Biochemist: What is the target, and what are we starting from? Here are the sequences.

Target, a bacterial DUF4258 domain-containing protein, possibly just one domain of it: MQNRHNNLPIMFSSHAKDSMRKRGADEGDIIKTIQQSQWQEAKEGRFEAKLDFPYNKDWNKKHYSTKQVNPVFVIEQGRVVVITVYVFYFN

Starting nanobody: QVQLVESGGGLAKPGGSLRLSCVATGTGGIILTKGWYRQAPGKDRELVAEIHIFGYRKYADSVKGRFTISRDDAKNAVYLQMSDLKSEDTAVYYCNIKELRRGGPRYRKAQYWGQGTRVTVSS

The predicted pose of the binder on its target:
């Protein structure tokens, strides 16, 4: 039995997992973004959220100070289902 | 029908404390945030504090360290403990709740406001 008043599990589709690998976001990044950012309405009954993370590392042989993680998700049967994730690197 | 009823406003001296309460009825969806906004005369309404679905708390820079937001899920309530009050805190304070409602096959974001409770901080 869940003991949290906000019992809304976060699940990842296979497409989201592919996008995570390709774009450099892990589950922790996405969970934190969903939990700590305002949810904005997107197309087709989807939602999105964004969070900037300090990065200060190389991505594809270039240095970036910041990584923004932008999951797109839906709510199904009392759970958050992440459909995809966009990731932006910048200084 | 969703109704948000604020209480706890009033007069305070600088350095004083007040506790705002907001009790909601009629919500039935997934609560995303509960929070407090304020509006001083001649200014836009601004976020003061909010508590997110998973417990994350966000505060305006001007109130960090002085105000604390909390909630009571059993009472469907949200509270703002205001300490070390300053004249700049004078405003009408509004309770705000955002939820996801199911109106057919999709969830939709809905937002609700209370009537406001006046806080005046003056010598």
């Amino acid at each position: 039995m869940q003991n949290r008043h906000n019992n809304l599990p976060i699940m990842f589709s296979s497409h989201a997992k592919d996008s995570m690998r390709k774009r450099g976001a892990d589950e922790g990044d996405i969970i934190k973004t969903i939990q700590q950012s305002q949810w904005q309405e997107a197309k087709e009954g989807r939602f999105e959220a964004k969070l900037d993370f300090p990065y200060n590392k190389d991505w594809n042989k270039k240095h970036y100070s910041t990584k923004q993680v932008n999951p797109v998700f839906v709510i199904e049967q009392g759970r958050v289902v992440v459909i995809t994730v966009y990731v932006f690197y910048f200084n | 029908q969703v109704q948000l009823v604020e209480s706890g406003g009033g007069l305070a001296k600088p350095g004083g404390s007040l506790r705002l309460s907001c009790v909601a009825t009629g919500t039935g969806g997934i609560i995303l945030t509960k929070g407090w906004y304020r509006q001083a005369p001649g200014k836009d309404r601004e976020l003061v504090a909010e508590i997110h679905i998973f417990g994350y708390r966000k505060y305006a820079d001007s109130v960090k360290g002085r105000f604390t937001i909390s909630r009571d899920d059993a009472k469907n309530a949200v509270y703002l403990q205001m300490s070390d009050l300053k004249s700049e805190d004078t405003a009408v304070y509004y309770c705000n709740i955002k939820e996801l409602r199911r109106g057919g096959p999709r969830y939709r974001k809905a937002q609700y406001w209370g009537q406001g409770t006046r806080v005046t901080v003056s010598s």

Structural biologist: The site combines a loop near the target's N terminus, the end of a helix around Gln35, and a stretch from Gln38 to Phe47, with Ile75 on a strand. Numbering is sequential along each chain, rather than by antibody convention. Every structure here is a model, and every binding effect is computed from it, not measured.

Biochemist: What does Glu50→Gln do in the nanobody's CDR2?

Structural biologist: The predicted effect is neutral, so the parent sequence stays. Glu50 hydrogen-bonds to target Gln38, which the uncharged amide only grazes. The pose shifts, loosening CDR3 from target Trp39 and Glu44, apparently at little cost.

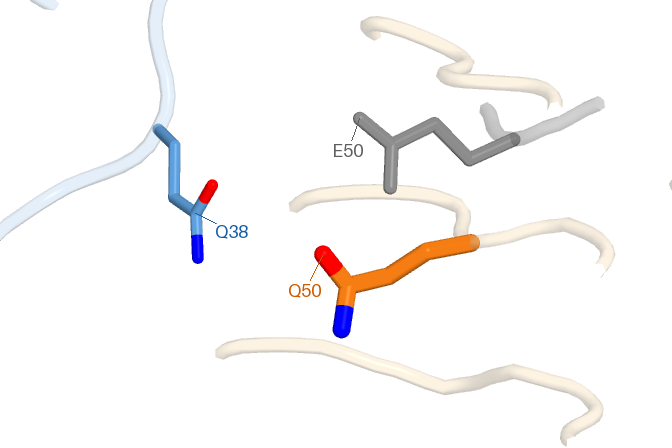
Glu50→Gln near target Gln38, with the old side chain gray, the new one orange and target residues blue. Each close-up shows one of several predicted models, with close polar atoms joined by dashes; some don't hold up in repeat predictions, and the text doesn't count them.

Biochemist: And Ile53→Asn, in the same loop?

Structural biologist: It is expected to hurt and is dropped. Ile53 lightly brushes target His5, Asn6, Leu8 and Trp39. With Asn, the model finds no reliable placement, so a need for nonpolar surface here is only a guess.

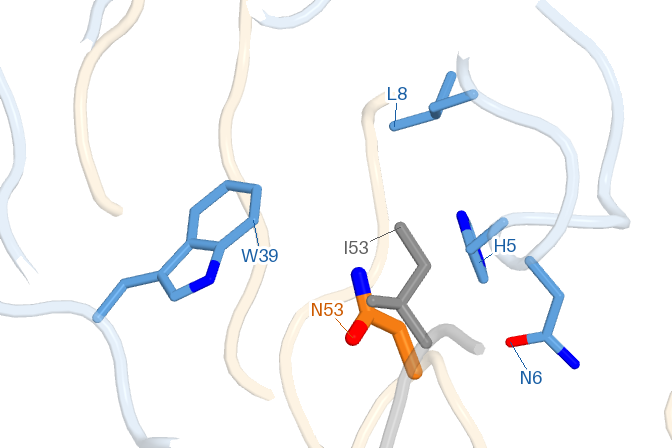
Ile53→Asn with target His5, Asn6, Leu8 and Trp39.

Biochemist: What about Ile53→Tyr?

Structural biologist: That also comes out behind in the prediction, and Ile stays. Its light contacts give way to an uncertain pose, leaving no trustworthy view of the aromatic ring.

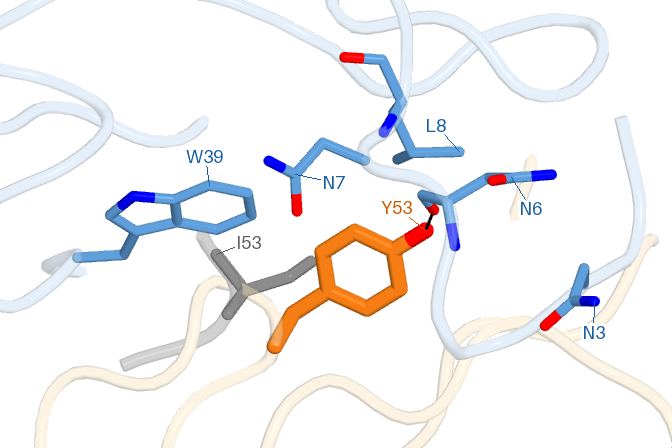
Ile53→Tyr with target Asn3, Asn6, Asn7, Leu8 and Trp39.

Biochemist: And Ile53→Trp?

Structural biologist: It is predicted to be harmless, though no improvement, so we keep Ile. The indole lies against target His5, Asn6, Asn7 and Leu8, more closely than Ile does. Bulk alone therefore seems unlikely to explain the Tyr result.

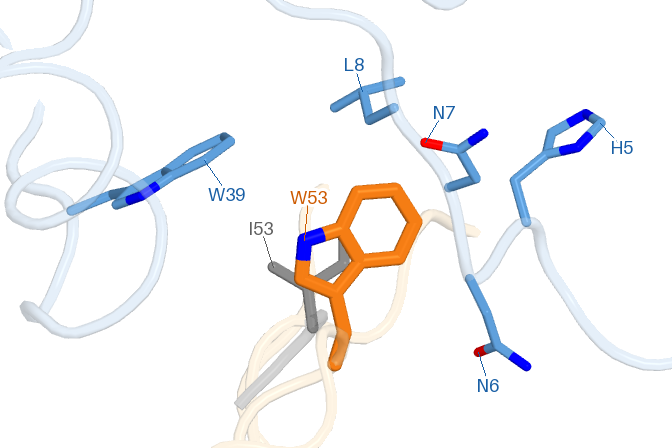
Ile53→Trp with target His5 through Leu8, and Trp39.

Biochemist: How does Gly29→Ser fare in CDR1?

Structural biologist: It is predicted to boost binding and joins the parent sequence. Gly29 has no stable partner, whereas Ser29 makes a backbone-to-backbone hydrogen bond with target His5. Serine is less flexible than glycine and may hold the loop in a suitable shape. Binder Arg108 also gains a salt bridge to target Glu41.

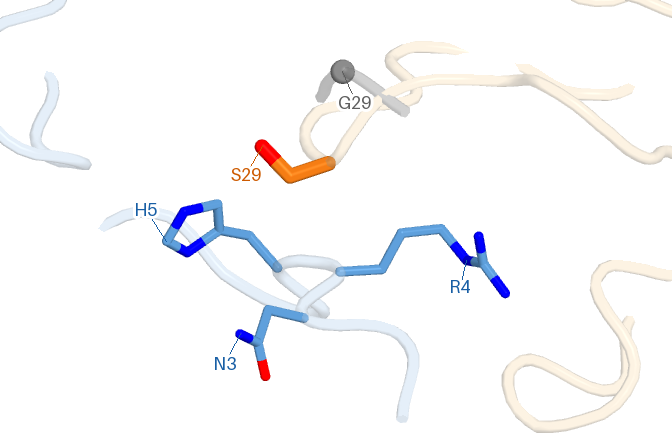
Gly29→Ser with target Asn3, Arg4 and His5.

Biochemist: What happens with Arg106→Leu in CDR3?

Structural biologist: The predicted effect is negative, and Arg stays. It rests against target Glu44 and Gly45, where a positive charge could suit the nearby acid. The Leu variant has no dependable pose, so the cause is unclear.

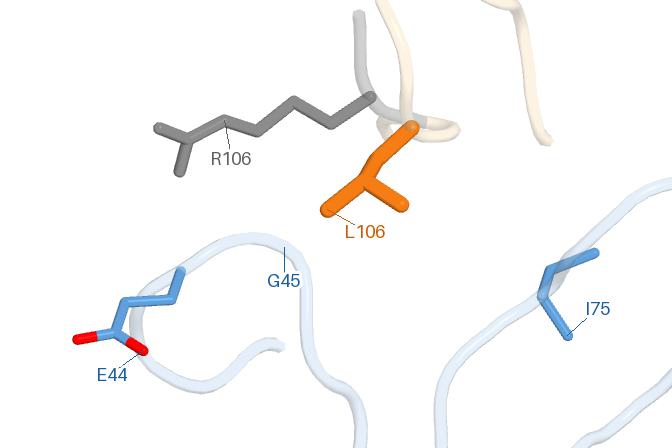
Arg106→Leu with target Glu44, Gly45 and Ile75.

Biochemist: And Gly28→Asp in CDR1?

Structural biologist: This is predicted to be harmful and is set aside. Gly28 just skims target Arg4. An acid might seem a natural partner, but the modelled placement becomes unreliable. The loop may need glycine's backbone freedom here.

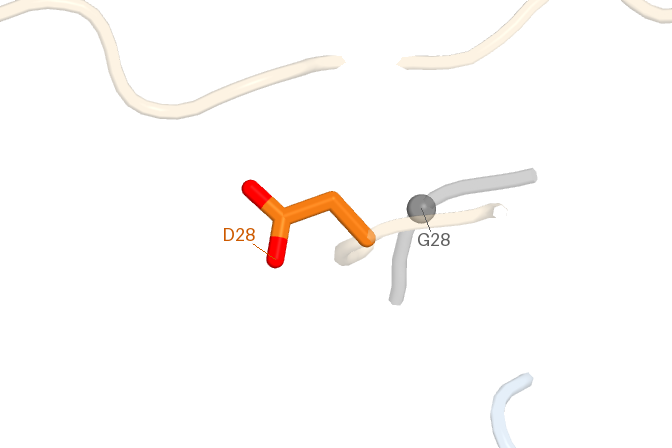
Gly28→Asp, with no target residue close enough to be drawn.

Biochemist: What does Leu100→Val do in CDR3?

Structural biologist: It is predicted to diminish binding, so Leu remains. Both side chains meet target Trp39, Phe47 and Ile75, a hydrophobic patch. But binder Ser29 loses its bond to target His5, and binder Phe54 leaves target Trp39. Perhaps the shorter Val reaches the patch only by unsettling the other loops.

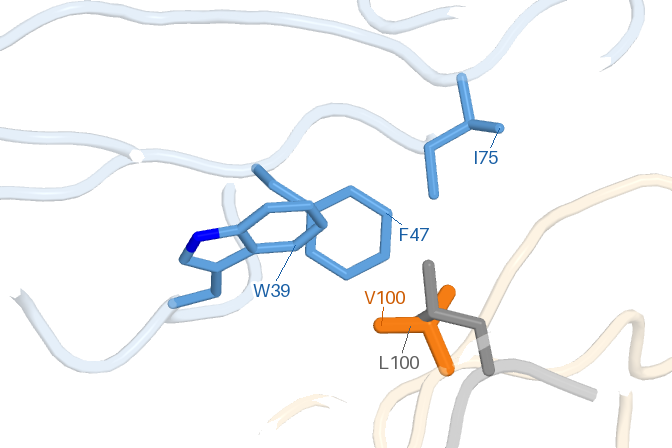
Leu100→Val with target Trp39, Phe47 and Ile75.

Biochemist: And Lys109→Ile, further along CDR3?

Structural biologist: It comes out ahead in the prediction and enters the parent sequence. Lys109 hydrogen-bonds to the backbone of target Trp39 and lies against Glu41 and Phe47. Ile trades that bond for packing on Trp39, keeping the other contacts and its own backbone bond to Glu41. A branched hydrocarbon plausibly suits these aromatic rings better than a charged chain. Binder Lys98 also gains a hydrogen bond to target Gln38.

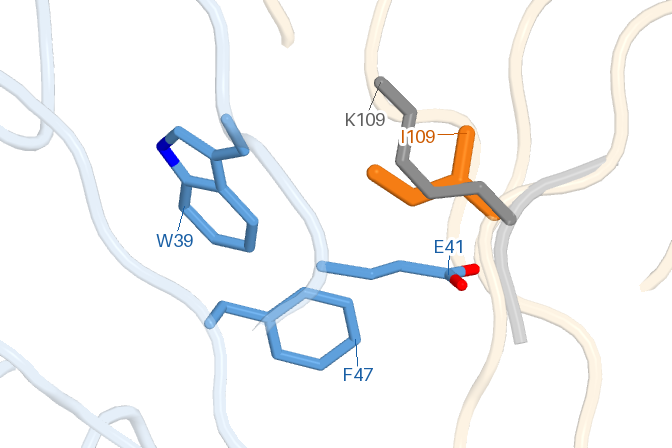
Lys109→Ile with target Trp39, Glu41 and Phe47.

Biochemist: What does Arg106→Leu do in this parent sequence?

Structural biologist: This time it is predicted to be harmless, but is not adopted. Leu sits against target Glu44 and Gly45 as Arg does, while binder Leu100 slips off target Trp39. The charge looks dispensable here, and the edit's effect may depend on the surrounding sequence.

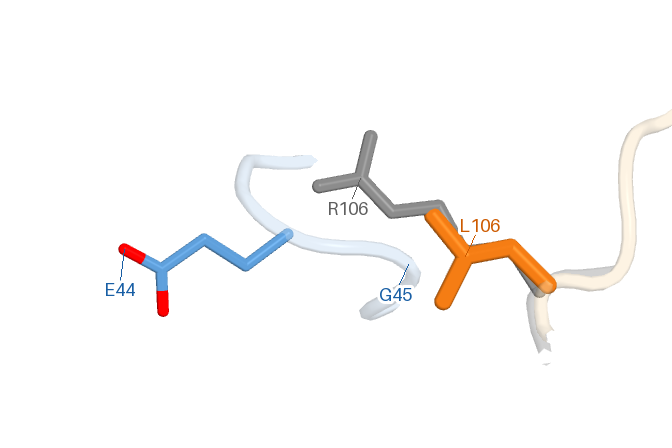
Arg106→Leu with target Glu44 and Gly45.

Biochemist: How about Leu100→Ile?

Structural biologist: It comes out level in the prediction, so Leu stays. Ile retains target Trp39 and Phe47 but loses Ile75, and binder His52 gains a hydrogen bond to the backbone of target Ser37. Since Ile branches like Val, size may matter more than branching.

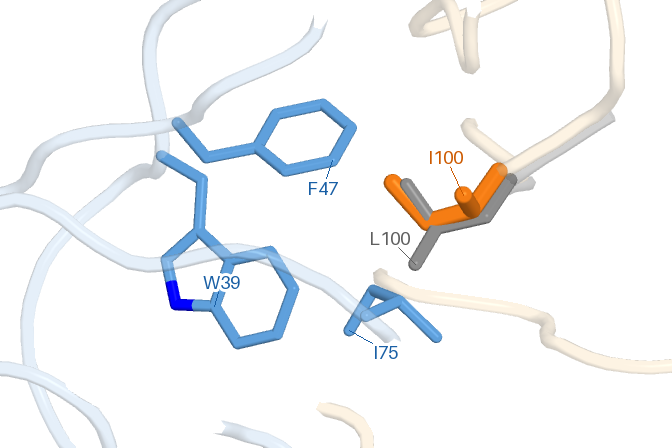
Leu100→Ile with target Trp39, Phe47 and Ile75.

Biochemist: And His52→Asn in CDR2?

Structural biologist: The predicted effect is strongly positive, and it is carried forward. His52 leans against target Gln35 and Trp39; Asn instead hydrogen-bonds to the backbone of Gln35. Helix ends often expose backbone groups that a small amide can satisfy, which may explain the gain. It comes even though binder Glu50 and Lys98 lose their bonds to target Gln38, and binder Leu100 leaves target Trp39.

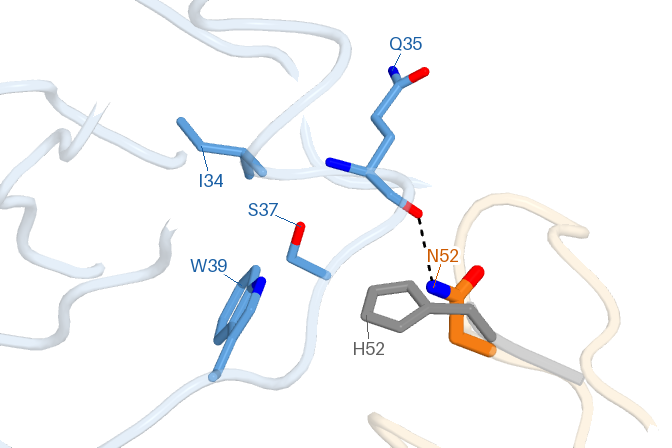
His52→Asn with target Ile34, Gln35, Ser37 and Trp39.

Biochemist: How does Leu100→Ile fare with Asn52 present?

Structural biologist: Again it is expected neither to help nor to hurt, and we keep Leu. Leu now touches target Phe47 and Ile75, while Ile touches Trp39 and Phe47, apparently an even exchange.

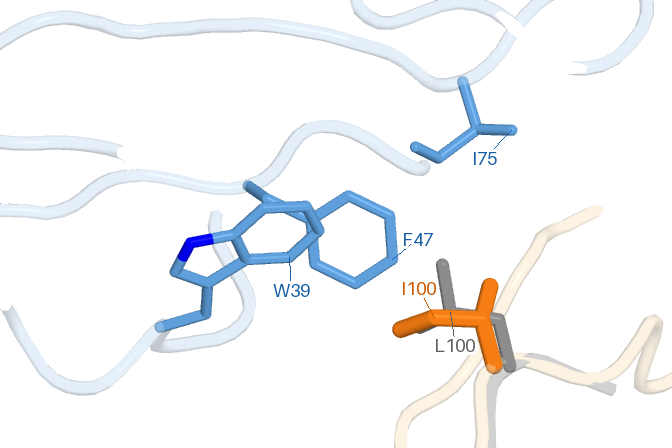
Leu100→Ile with target Trp39, Phe47 and Ile75.

Biochemist: What about Arg108→His in CDR3?

Structural biologist: The predicted effect is negligible, so the parent sequence stands. Arg108 by now simply rests against target Glu41, and His hydrogen-bonds to it. Either polar side chain seems acceptable beside this acid.

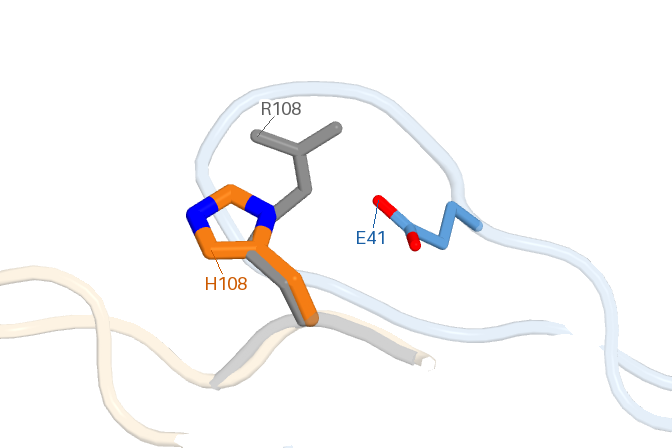
Arg108→His with target Glu41.

Biochemist: And its neighbor, Tyr107→Met?

Structural biologist: That is predicted to be harmless, without earning a place. Tyr covers target Phe47 and Ile75, while Met reaches only Phe47. A flexible nonpolar chain appears to be enough.

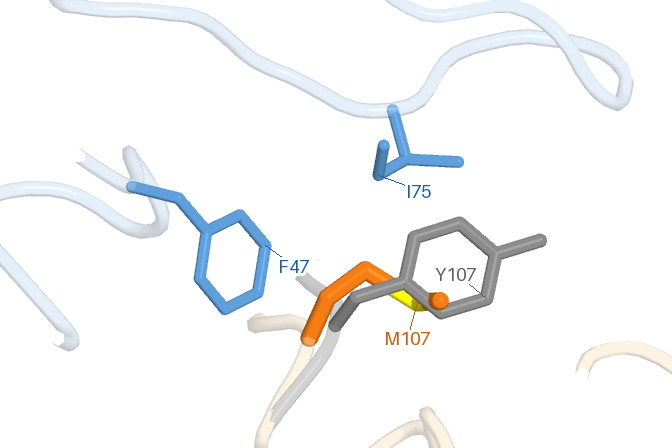
Tyr107→Met with target Phe47 and Ile75.

Biochemist: What does Ile53→Leu do?

Structural biologist: It comes out behind in the prediction and is discarded. Ile53 now nestles against target His5, Asn7 and Leu8, and Leu loses Asn7. The tolerated Trp also reached Asn7, so fit along this loop may matter more than hydrophobicity alone.

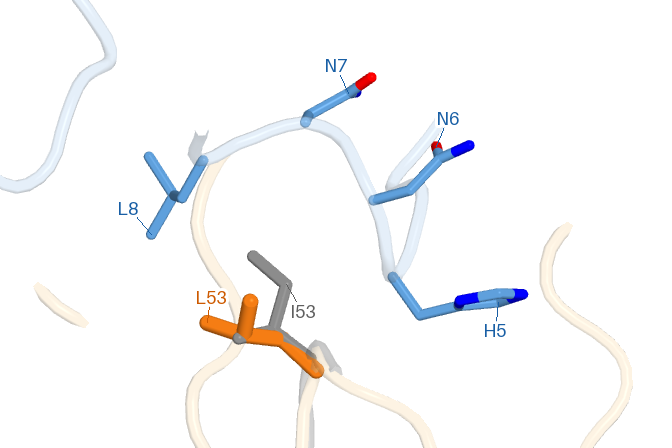
Ile53→Leu with target His5, Asn6, Asn7 and Leu8.

Biochemist: And Glu50→Phe?

Structural biologist: It is expected to hurt, so Glu stays. Glu50 now hardly reaches target Gln38, whereas Phe presses against it. Binder Lys98 regains its bond to Gln38, but framework Asn76 loses target Arg4. Since Gln was tolerated, a bulky ring may be a poor match for this polar spot.

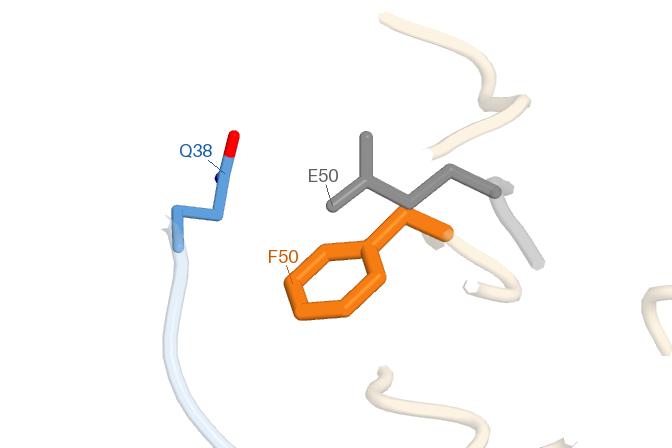
Glu50→Phe with target Gln38.

Biochemist: Which design is best overall?

Structural biologist: The one combining Gly29→Ser, Lys109→Ile and His52→Asn. It comes out far ahead of the start in the prediction, with a confidently modelled interface.

Its sequence: QVQLVESGGGLAKPGGSLRLSCVATGTGSIILTKGWYRQAPGKDRELVAEINIFGYRKYADSVKGRFTISRDDAKNAVYLQMSDLKSEDTAVYYCNIKELRRGGPRYRIAQYWGQGTRVTVSS

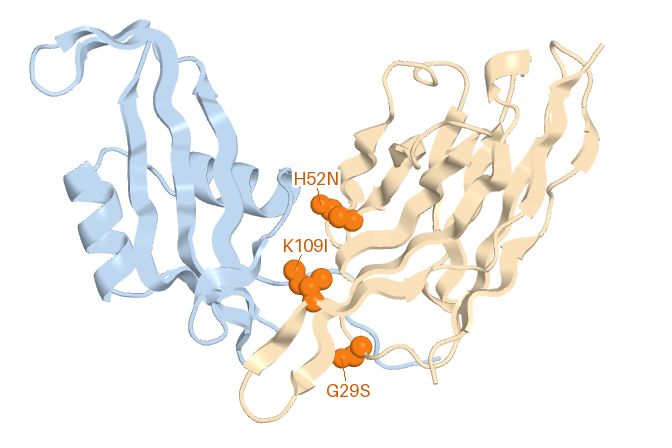
The final complex, with the target pale blue, the binder pale orange and side chains that differ from the start as orange spheres.

Biochemist: So what does this target want from a binder?

Structural biologist: The predictions favor backbone hydrogen bonds around a hydrophobic center. Binder Ser29 pairs with target His5, the small amide of Asn52 with the backbone of target Gln35, and the backbone of Ile109 with target Glu41. Target Trp39, Phe47 and Ile75 suit nonpolar side chains: Ile at binder position 109, Leu or Ile at 100, and Tyr or Met at 107. Binder Leu32 and Phe54 also cover Trp39, though neither was varied. Ile53 fits the target's N-terminal loop, while binder positions 106 and 108 allow some latitude.

On the binder, the predictions argue against Val at 100, Phe at 50 and Leu at 53, and, with less certain poses, against Asn or Tyr at 53 and Asp at 28. Extra contacts alone do not guarantee a predicted gain.